Mutants of a nanobody designed against an archaeal RelE/ParE toxin

The target was an archaeal RelE/ParE family toxin of a type II toxin-antitoxin system.

Target sequence: MELVFAEHAQKELADLPPSTQALFLAHLEKIEERPQKKHMRHGIPCHVEKVTRQARIIYNTNGDRVIILHCFATHKEYEKWYNSYR

Starting nanobody, numbered sequentially along the chain: QWQLVESGGGLVQAGGSLRLSCTASGFTVSDFHTGWYRQTAGNEREWVAFILIRGGKIYADSVKGRFTISRDNAKNTVYLQMNSLKPEDTAVYYCAALRSSLPDKSWGQGTPVTVSS

A model of the two together, with the target as the first chain:
């Protein structure tokens, strides 16, 4: 699989502290090797990877590509995005 | 003593190429997610490229297709081949080794890259 970042997701990752970036990188490696099959609830056409209790990666797949849509450091940021899908 | 040493920076014309090297001592580079950040004057540090512990590679969108990261485990070194350089690539480039089980990690001192138009 090839990892491709949306522009805003690149900035979200860049803004994280180095130790948190390391956690995100480990989970990106997991996603690249074995992406999830199930989408999120409520018809949201994305997958979610829990990095910590608070932190989330939002992604989708398209052929041989994994498209990283968001790197949320806090659950509050994730909930704001999730709720905007309504 | 754990160290990362960057080298290979310099002055180059737009459209040119440079190869940066990051050599680790005191630890094995392949035990870490290793990669490159860059920082321009007055701006925050942005990640550029990483090679993951198991060999996966990720690139910032602004450098994909122009930059290539690689690792030579025998030399304990990570490289960044930078082609088709643009003035916007002008920055100090820092190597970093990151692992989730350790505190904030080793940074090199940086290697300056200037791309003139």
């Amino acid at each position: 699989m090839e990892l491709v970042f949306a522009e805003h997701a690149q900035k979200e990752l860049a803004d994280l502290p180095p130790s948190t970036q390391a956690l995100f990188l480990a989970h990106l490696e997991k996603i690249e090797e074995r992406p999830q099959k199930k989408h999120m609830r409520h018809g949201i056409p994305c997958h979610v990877e829990k990095v910590t209790r608070q932190a989330r990666i939002i992604y989708n797949t398209n052929g041989d590509r994994v498209i990283i849509l968001h790197c949320f450091a806090t659950h509050k940021e994730y909930e704001k995005w999730y709720n905007s899908y309504r | 003593q754990w160290q990362l040493v960057e080298s290979g920076g310099g002055l180059v014309q737009a459209g040119g190429s440079l190869r940066l090297s990051c050599t680790a001592s005191g630890f094995t580079v392949s035990d870490f997610h290793t990669g490159w950040y860059r920082q321009t004057a007055g701006n925050e540090r942005e990640w550029v490229a990483f090679i993951l512990i198991r060999g996966g590679k990720i690139y910032a969108d602004s450098v994909k297709g122009r930059f290539t990261i690689s690792r030579d485990n025998a030399k304990n070194t990570v490289y960044l081949q930078m082609n088709s350089l643009k003035p916007e690539d002008t920055a100090v480039y820092y190597c970093a080794a990151l692992r989730s089980s350790l505190p904030d990690k080793s940074w090199g001192q940086g290697t300056p890259v200037t791309v003139s138009s």

All structures and binding effects described here were computed, and none was measured.

The first mutant combined F50->V and I53->L in CDR2 with L98->F in CDR3. In the starting design, which served as the baseline, F50 lay against target L25, I53 grazed target E29, and L98 rested on target A22. With these mutations applied, contact with the target was predicted to weaken. The mutant could not be placed reliably on the target. Valine may have been too short to cover target L25, but the three effects could not be separated, and the baseline stayed.

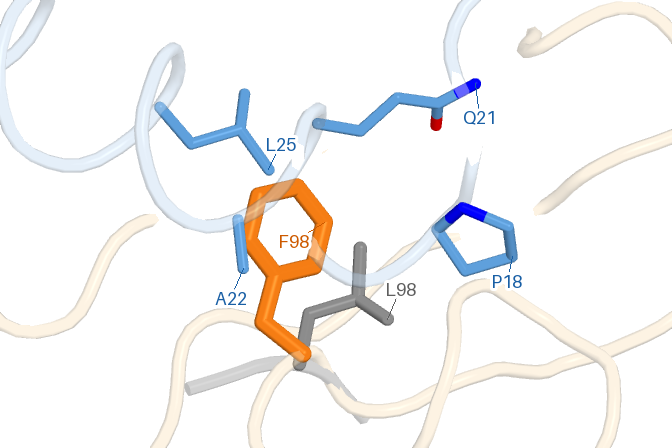
L98->F, overlaid on the baseline pose near target P18, Q21, A22 and L25, with the old side chain gray, the new one orange and target residues blue. Each close-up shows one of several predicted models, with close polar atoms joined by dashes; the text goes by what most predictions agree on, which may be fewer bonds.

The next mutant carried L52->N in CDR2 with L98->W and D104->N in CDR3. Binder L52 touched target L25 and E29, L98 touched target A22, and D104 had no lasting partner. The computed verdict was greatly reduced binding. No dependable pose emerged. A polar asparagine may have suited the leucine surface poorly, or tryptophan may have crowded the target helix.

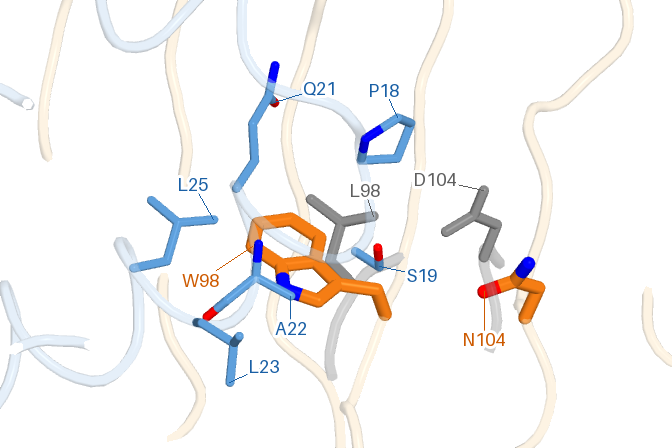
L98->W and D104->N, overlaid on the baseline pose near target P18, S19, Q21, A22, L23 and L25.

L52->I, made alone, altered the same side chain over target L25 and E29. Compared with the baseline, it produced looser predicted binding. Its position on the target was uncertain. Isoleucine matches leucine in size but branches nearer the backbone, so shape probably mattered here as well as hydrophobicity.

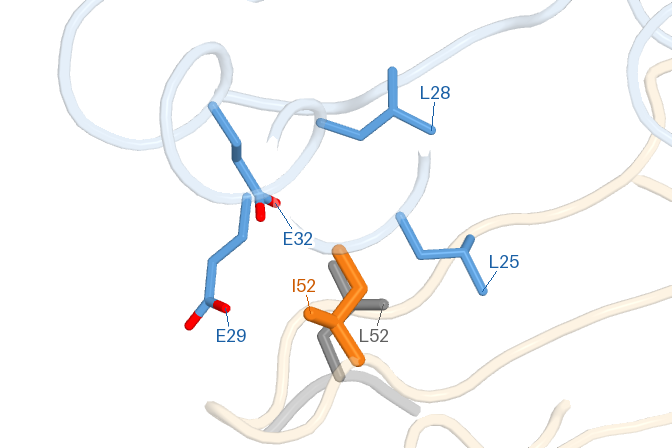
L52->I beside target L25, L28, E29 and E32.

Another mutant joined L52->F and R54->S in CDR2 with S100->P in CDR3. Binder L52 covered target L25 and E29, while S100 met target A22 and L23. R54 leaned on target E29, made a backbone hydrogen bond to it, and formed a salt bridge with target E33. Carrying these mutations, the binder was expected to attach more firmly, and it became the baseline.

F52 kept the leucine's partners and also reached target L3 on a strand and L28 on the helix. S54 retained the contacts with target E29 and traded the salt bridge for hydrogen bonds to target E29 and E33. P100 added target A26, and binder D104 settled against target P18. Broader nonpolar packing was a plausible cause, though no single mutation could take the credit.

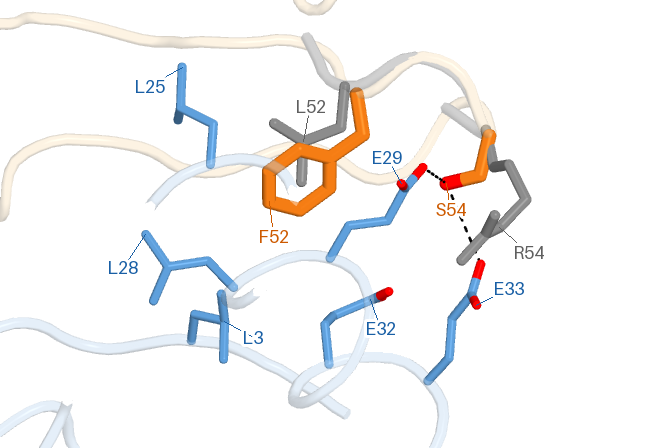
L52->F and R54->S beside target L3, L25, L28, E29, E32 and E33.

F50->L, F52->T and I58->Y then came together in CDR2. F50 touched target L25, F52 spanned target L3, L25, L28 and E29, and I58 sat on the target strand at L3 and F5. The prediction marked this mutant as a severely impaired binder. It had no trustworthy pose. Removing two aromatic rings may have stripped the hydrophobic patch of its cover, and the larger tyrosine may also have fitted badly.

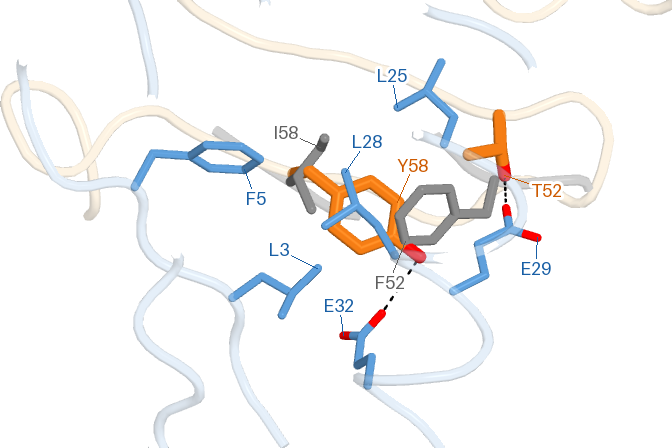
F52->T and I58->Y beside target L3, F5, L25, L28, E29 and E32.

F52->P replaced only the ring lying across target L3, L25, L28 and E29. When it was applied, the modelled hold on the target weakened sharply. The new contacts could not be established. Proline lacks the reach of phenylalanine and restricts the backbone, so it could have both left a gap and distorted CDR2.

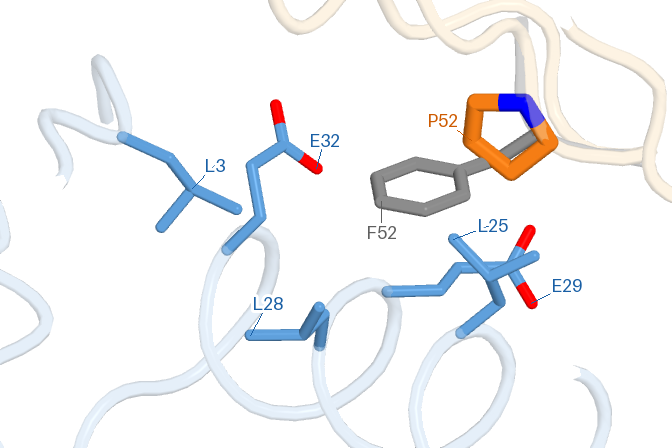
F52->P, overlaid on the baseline pose near target L3, L25, L28, E29 and E32.

In CDR1, H33->Y changed a histidine that rested on target L25 and A26. The verdict was improved predicted binding, and the mutation entered the baseline. Y33 kept both partners and extended to target E29, touching it and forming a hydrogen bond. The longer side chain seemed to suit this stretch of helix, offering a ring to the nonpolar residues and a hydroxyl to the glutamate. That apparently outweighed the contacts lost between binder F52, P100 and D104 and target L25, A26 and P18, respectively.

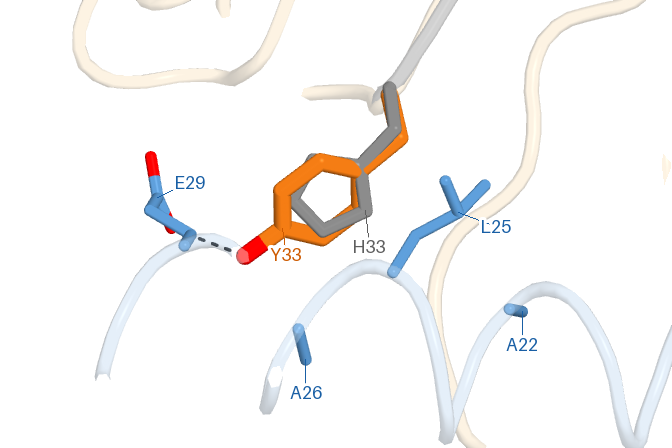
H33->Y beside target A22, L25, A26 and E29.

R99->W exchanged a CDR3 arginine that only brushed target A22. Against the baseline, it gave much looser computed binding. Tryptophan made the same marginal contact, so the interface contacts did not explain the loss. An effect of the bulky ring on loop shape was one possibility.

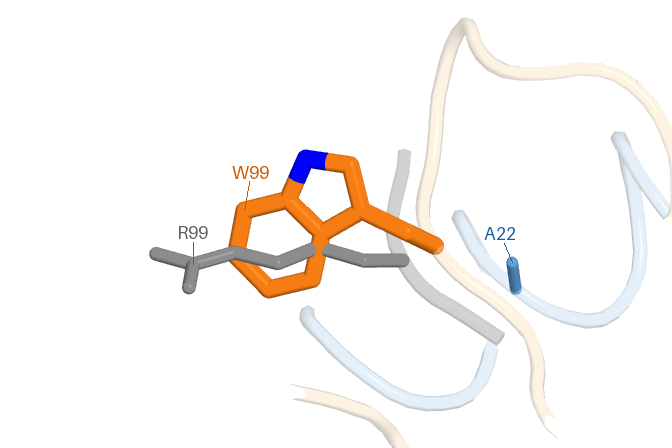
R99->W beside target A22.

I58->V shortened the side chain lying on target L3 and F5. With valine there, the binder was predicted to attach less firmly. V58 still met both strand residues, but with one carbon fewer it probably filled the space less well. Keeping the same partners need not mean keeping the same quality of packing.

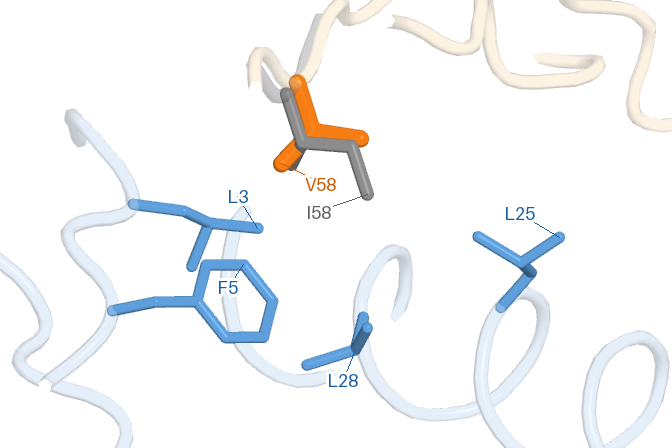
I58->V beside target L3, F5, L25 and L28.

R99->S put a small polar residue in place of the arginine that skimmed target A22. This mutant was computed to be a roughly equivalent binder, and it was not carried forward. Serine also hardly reached target A22. The arginine's charge and length therefore seemed dispensable, even though the position had not tolerated tryptophan.

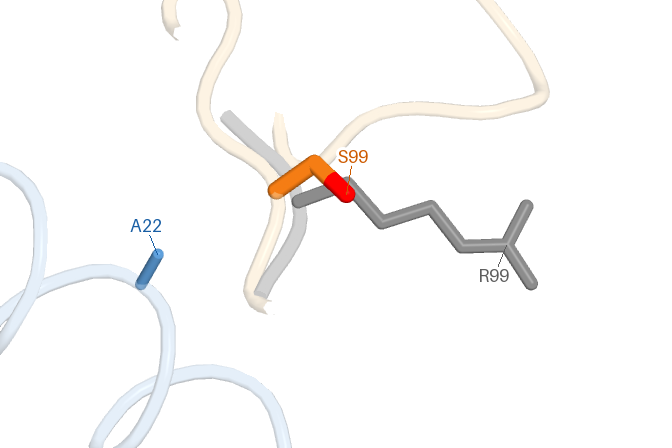
R99->S beside target A22.

F52->H swapped the ring that now contacted target L3, L28 and E29. With this mutation, contact with the target was expected to weaken greatly. No reliable complex was obtained. Histidine is aromatic but smaller and more polar than phenylalanine, which suggested that the target leucines needed a hydrophobic partner and that a ring alone was not enough.

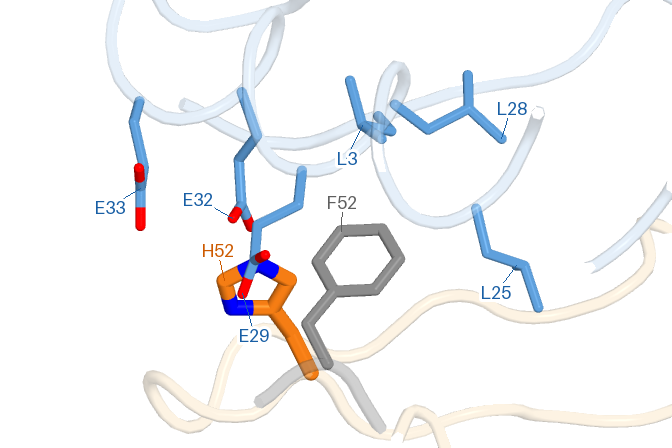
F52->H, overlaid on the baseline pose near target L3, L25, L28, E29, E32 and E33.

S54->E and G56->Q in CDR2 were combined with L98->V in CDR3. S54 hydrogen-bonded to target E29 and E33, G56 lay just within reach of target E32, and L98 sat on target A22. The predicted verdict was a large reduction in binding.

E54 kept its backbone hydrogen bond and packing with target E29 but lost the serine's other hydrogen bonds. Q56 gained packing and a hydrogen bond with target E32, V98 still touched target A22, and binder P100 lost target L23. Repulsion between E54 and the target's glutamates was a likely contributor, although this mutant did not isolate it.

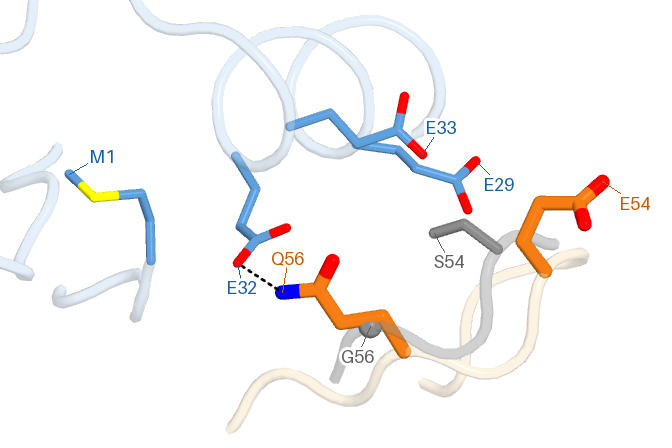
S54->E and G56->Q beside target M1, E29, E32 and E33.

S54->R, on its own, replaced the serine bonded to target E29 and E33. Relative to the baseline, it produced tighter modelled binding and was kept. R54 held the backbone hydrogen bond and packing with target E29 and formed the salt bridge with target E33 again, while binder D104 regained target P18. A positive charge probably suited this acidic patch better than a neutral hydroxyl. By inference, the earlier gain from the triple mutant had come from F52, P100 or both.

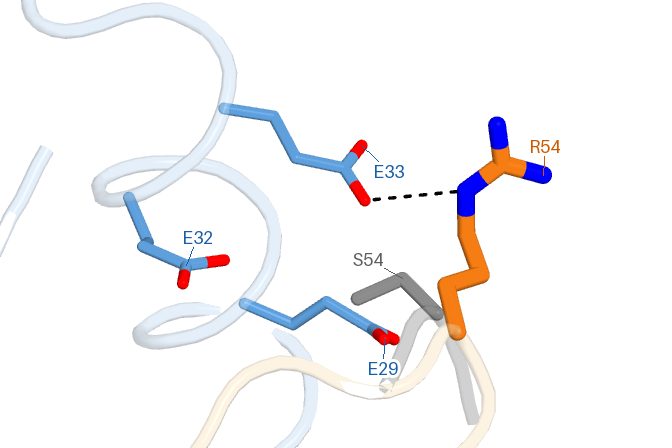
S54->R beside target E29, E32 and E33.

F52->K introduced a positive charge where the ring touched target L3, L28, E29 and E32. Carrying lysine, the binder was expected to attach far less firmly. Its pose could not be settled. Despite the nearby glutamates, the main job of this position appeared to be covering the target leucines, which a flexible, charged side chain would do poorly.

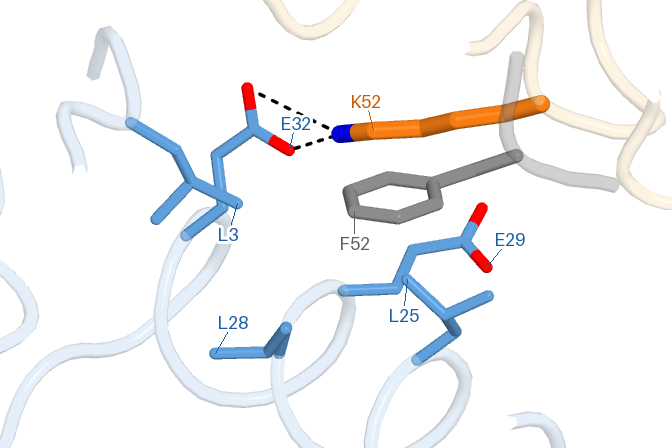
F52->K beside target L3, L25, L28, E29 and E32.

K105->A trimmed a CDR3 lysine that had no consistent contact with the target. The result was a binder of about equal predicted strength, and the baseline kept its lysine. A105 touched target P18, and binder L98 gained target P18 and Q21, while binder D104 lost target P18. The contacts seemed to have been redistributed without net benefit.

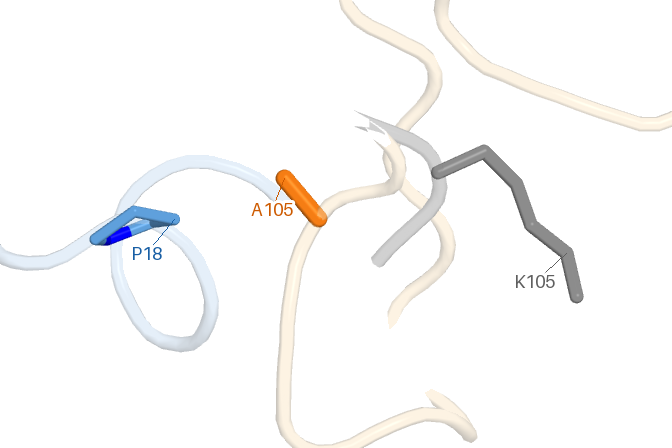
K105->A near target P18, with the baseline binder overlaid on the mutant's pose.

I53->P, R54->S and R99->S were made together. I53 and R54 both made backbone hydrogen bonds to target E29, R54 also paired with target E33, and R99 grazed target A22. With these mutations applied, binding was predicted to weaken, and the baseline stood.

P53 lost its hydrogen bond, as might be expected of a residue with no backbone NH. S54 hydrogen-bonded to target E29 but offered no salt bridge, and binder F52 and D104 lost target E32 and P18, respectively. Since R99->S alone had been about neutral and arginine had outperformed serine at 54, the CDR2 mutations were the likelier cause.

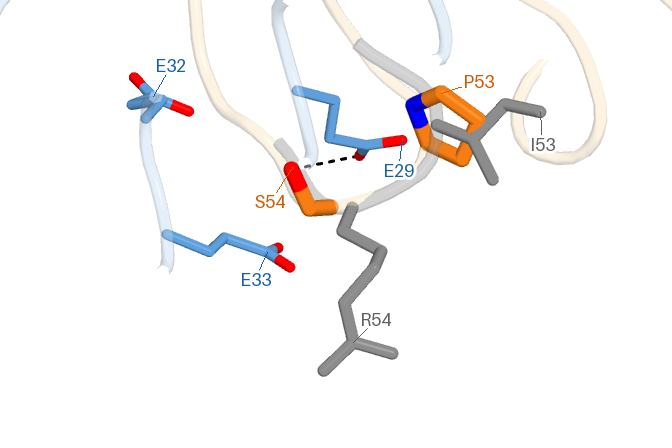
R54->S and I53->P beside target E29, E32 and E33.

The best design overall was the baseline reached with S54->R. It differed from the start by H33->Y, L52->F and S100->P, had a confidently modelled interface, and was predicted to bind far better than the starting nanobody.

Final sequence: QWQLVESGGGLVQAGGSLRLSCTASGFTVSDFYTGWYRQTAGNEREWVAFIFIRGGKIYADSVKGRFTISRDNAKNTVYLQMNSLKPEDTAVYYCAALRPSLPDKSWGQGTPVTVSS

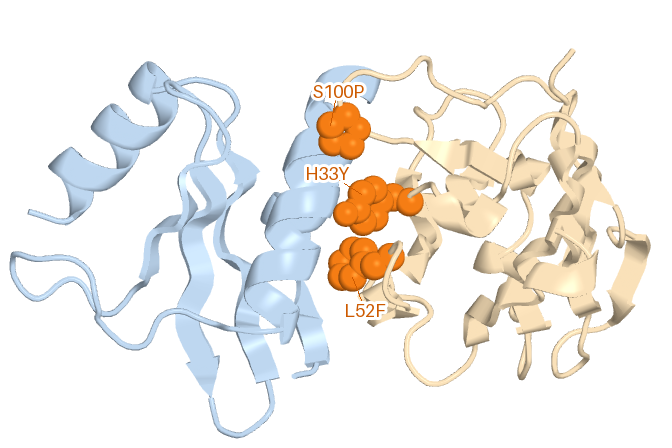
The whole final complex, with the target pale blue, the binder pale orange, and binder Y33, F52 and P100 as orange spheres.

Taken together, the predictions favored hydrophobic cover for the target's strand and neighboring helix. Phenylalanine at binder position 52 bridged target L3 and L28, isoleucine served better than valine at 58 over target L3 and F5, and F50 lay on target L25. At the acidic end of that helix, they favored tyrosine at binder position 33 to bond with target E29 and arginine at 54 to pair with target E33. In CDR3, L98 and P100 covered the area of target A22 and L23, though neither was varied alone. The framework also took part, without being varied: W47 lay against target F5, Q10, L13 and A14, while Y37, E44, D61 and K64 made polar contacts with target Q21, K11, Q10 and E2, respectively.

The predictions disfavored histidine, lysine, proline and isoleucine at binder position 52, and tryptophan at 99. Less directly, the combined mutants argued against small polar residues at 52, a negative charge at 54, proline at 53 and smaller side chains at 50. Serine at 99 and alanine at 105 were tolerated but brought no predicted gain.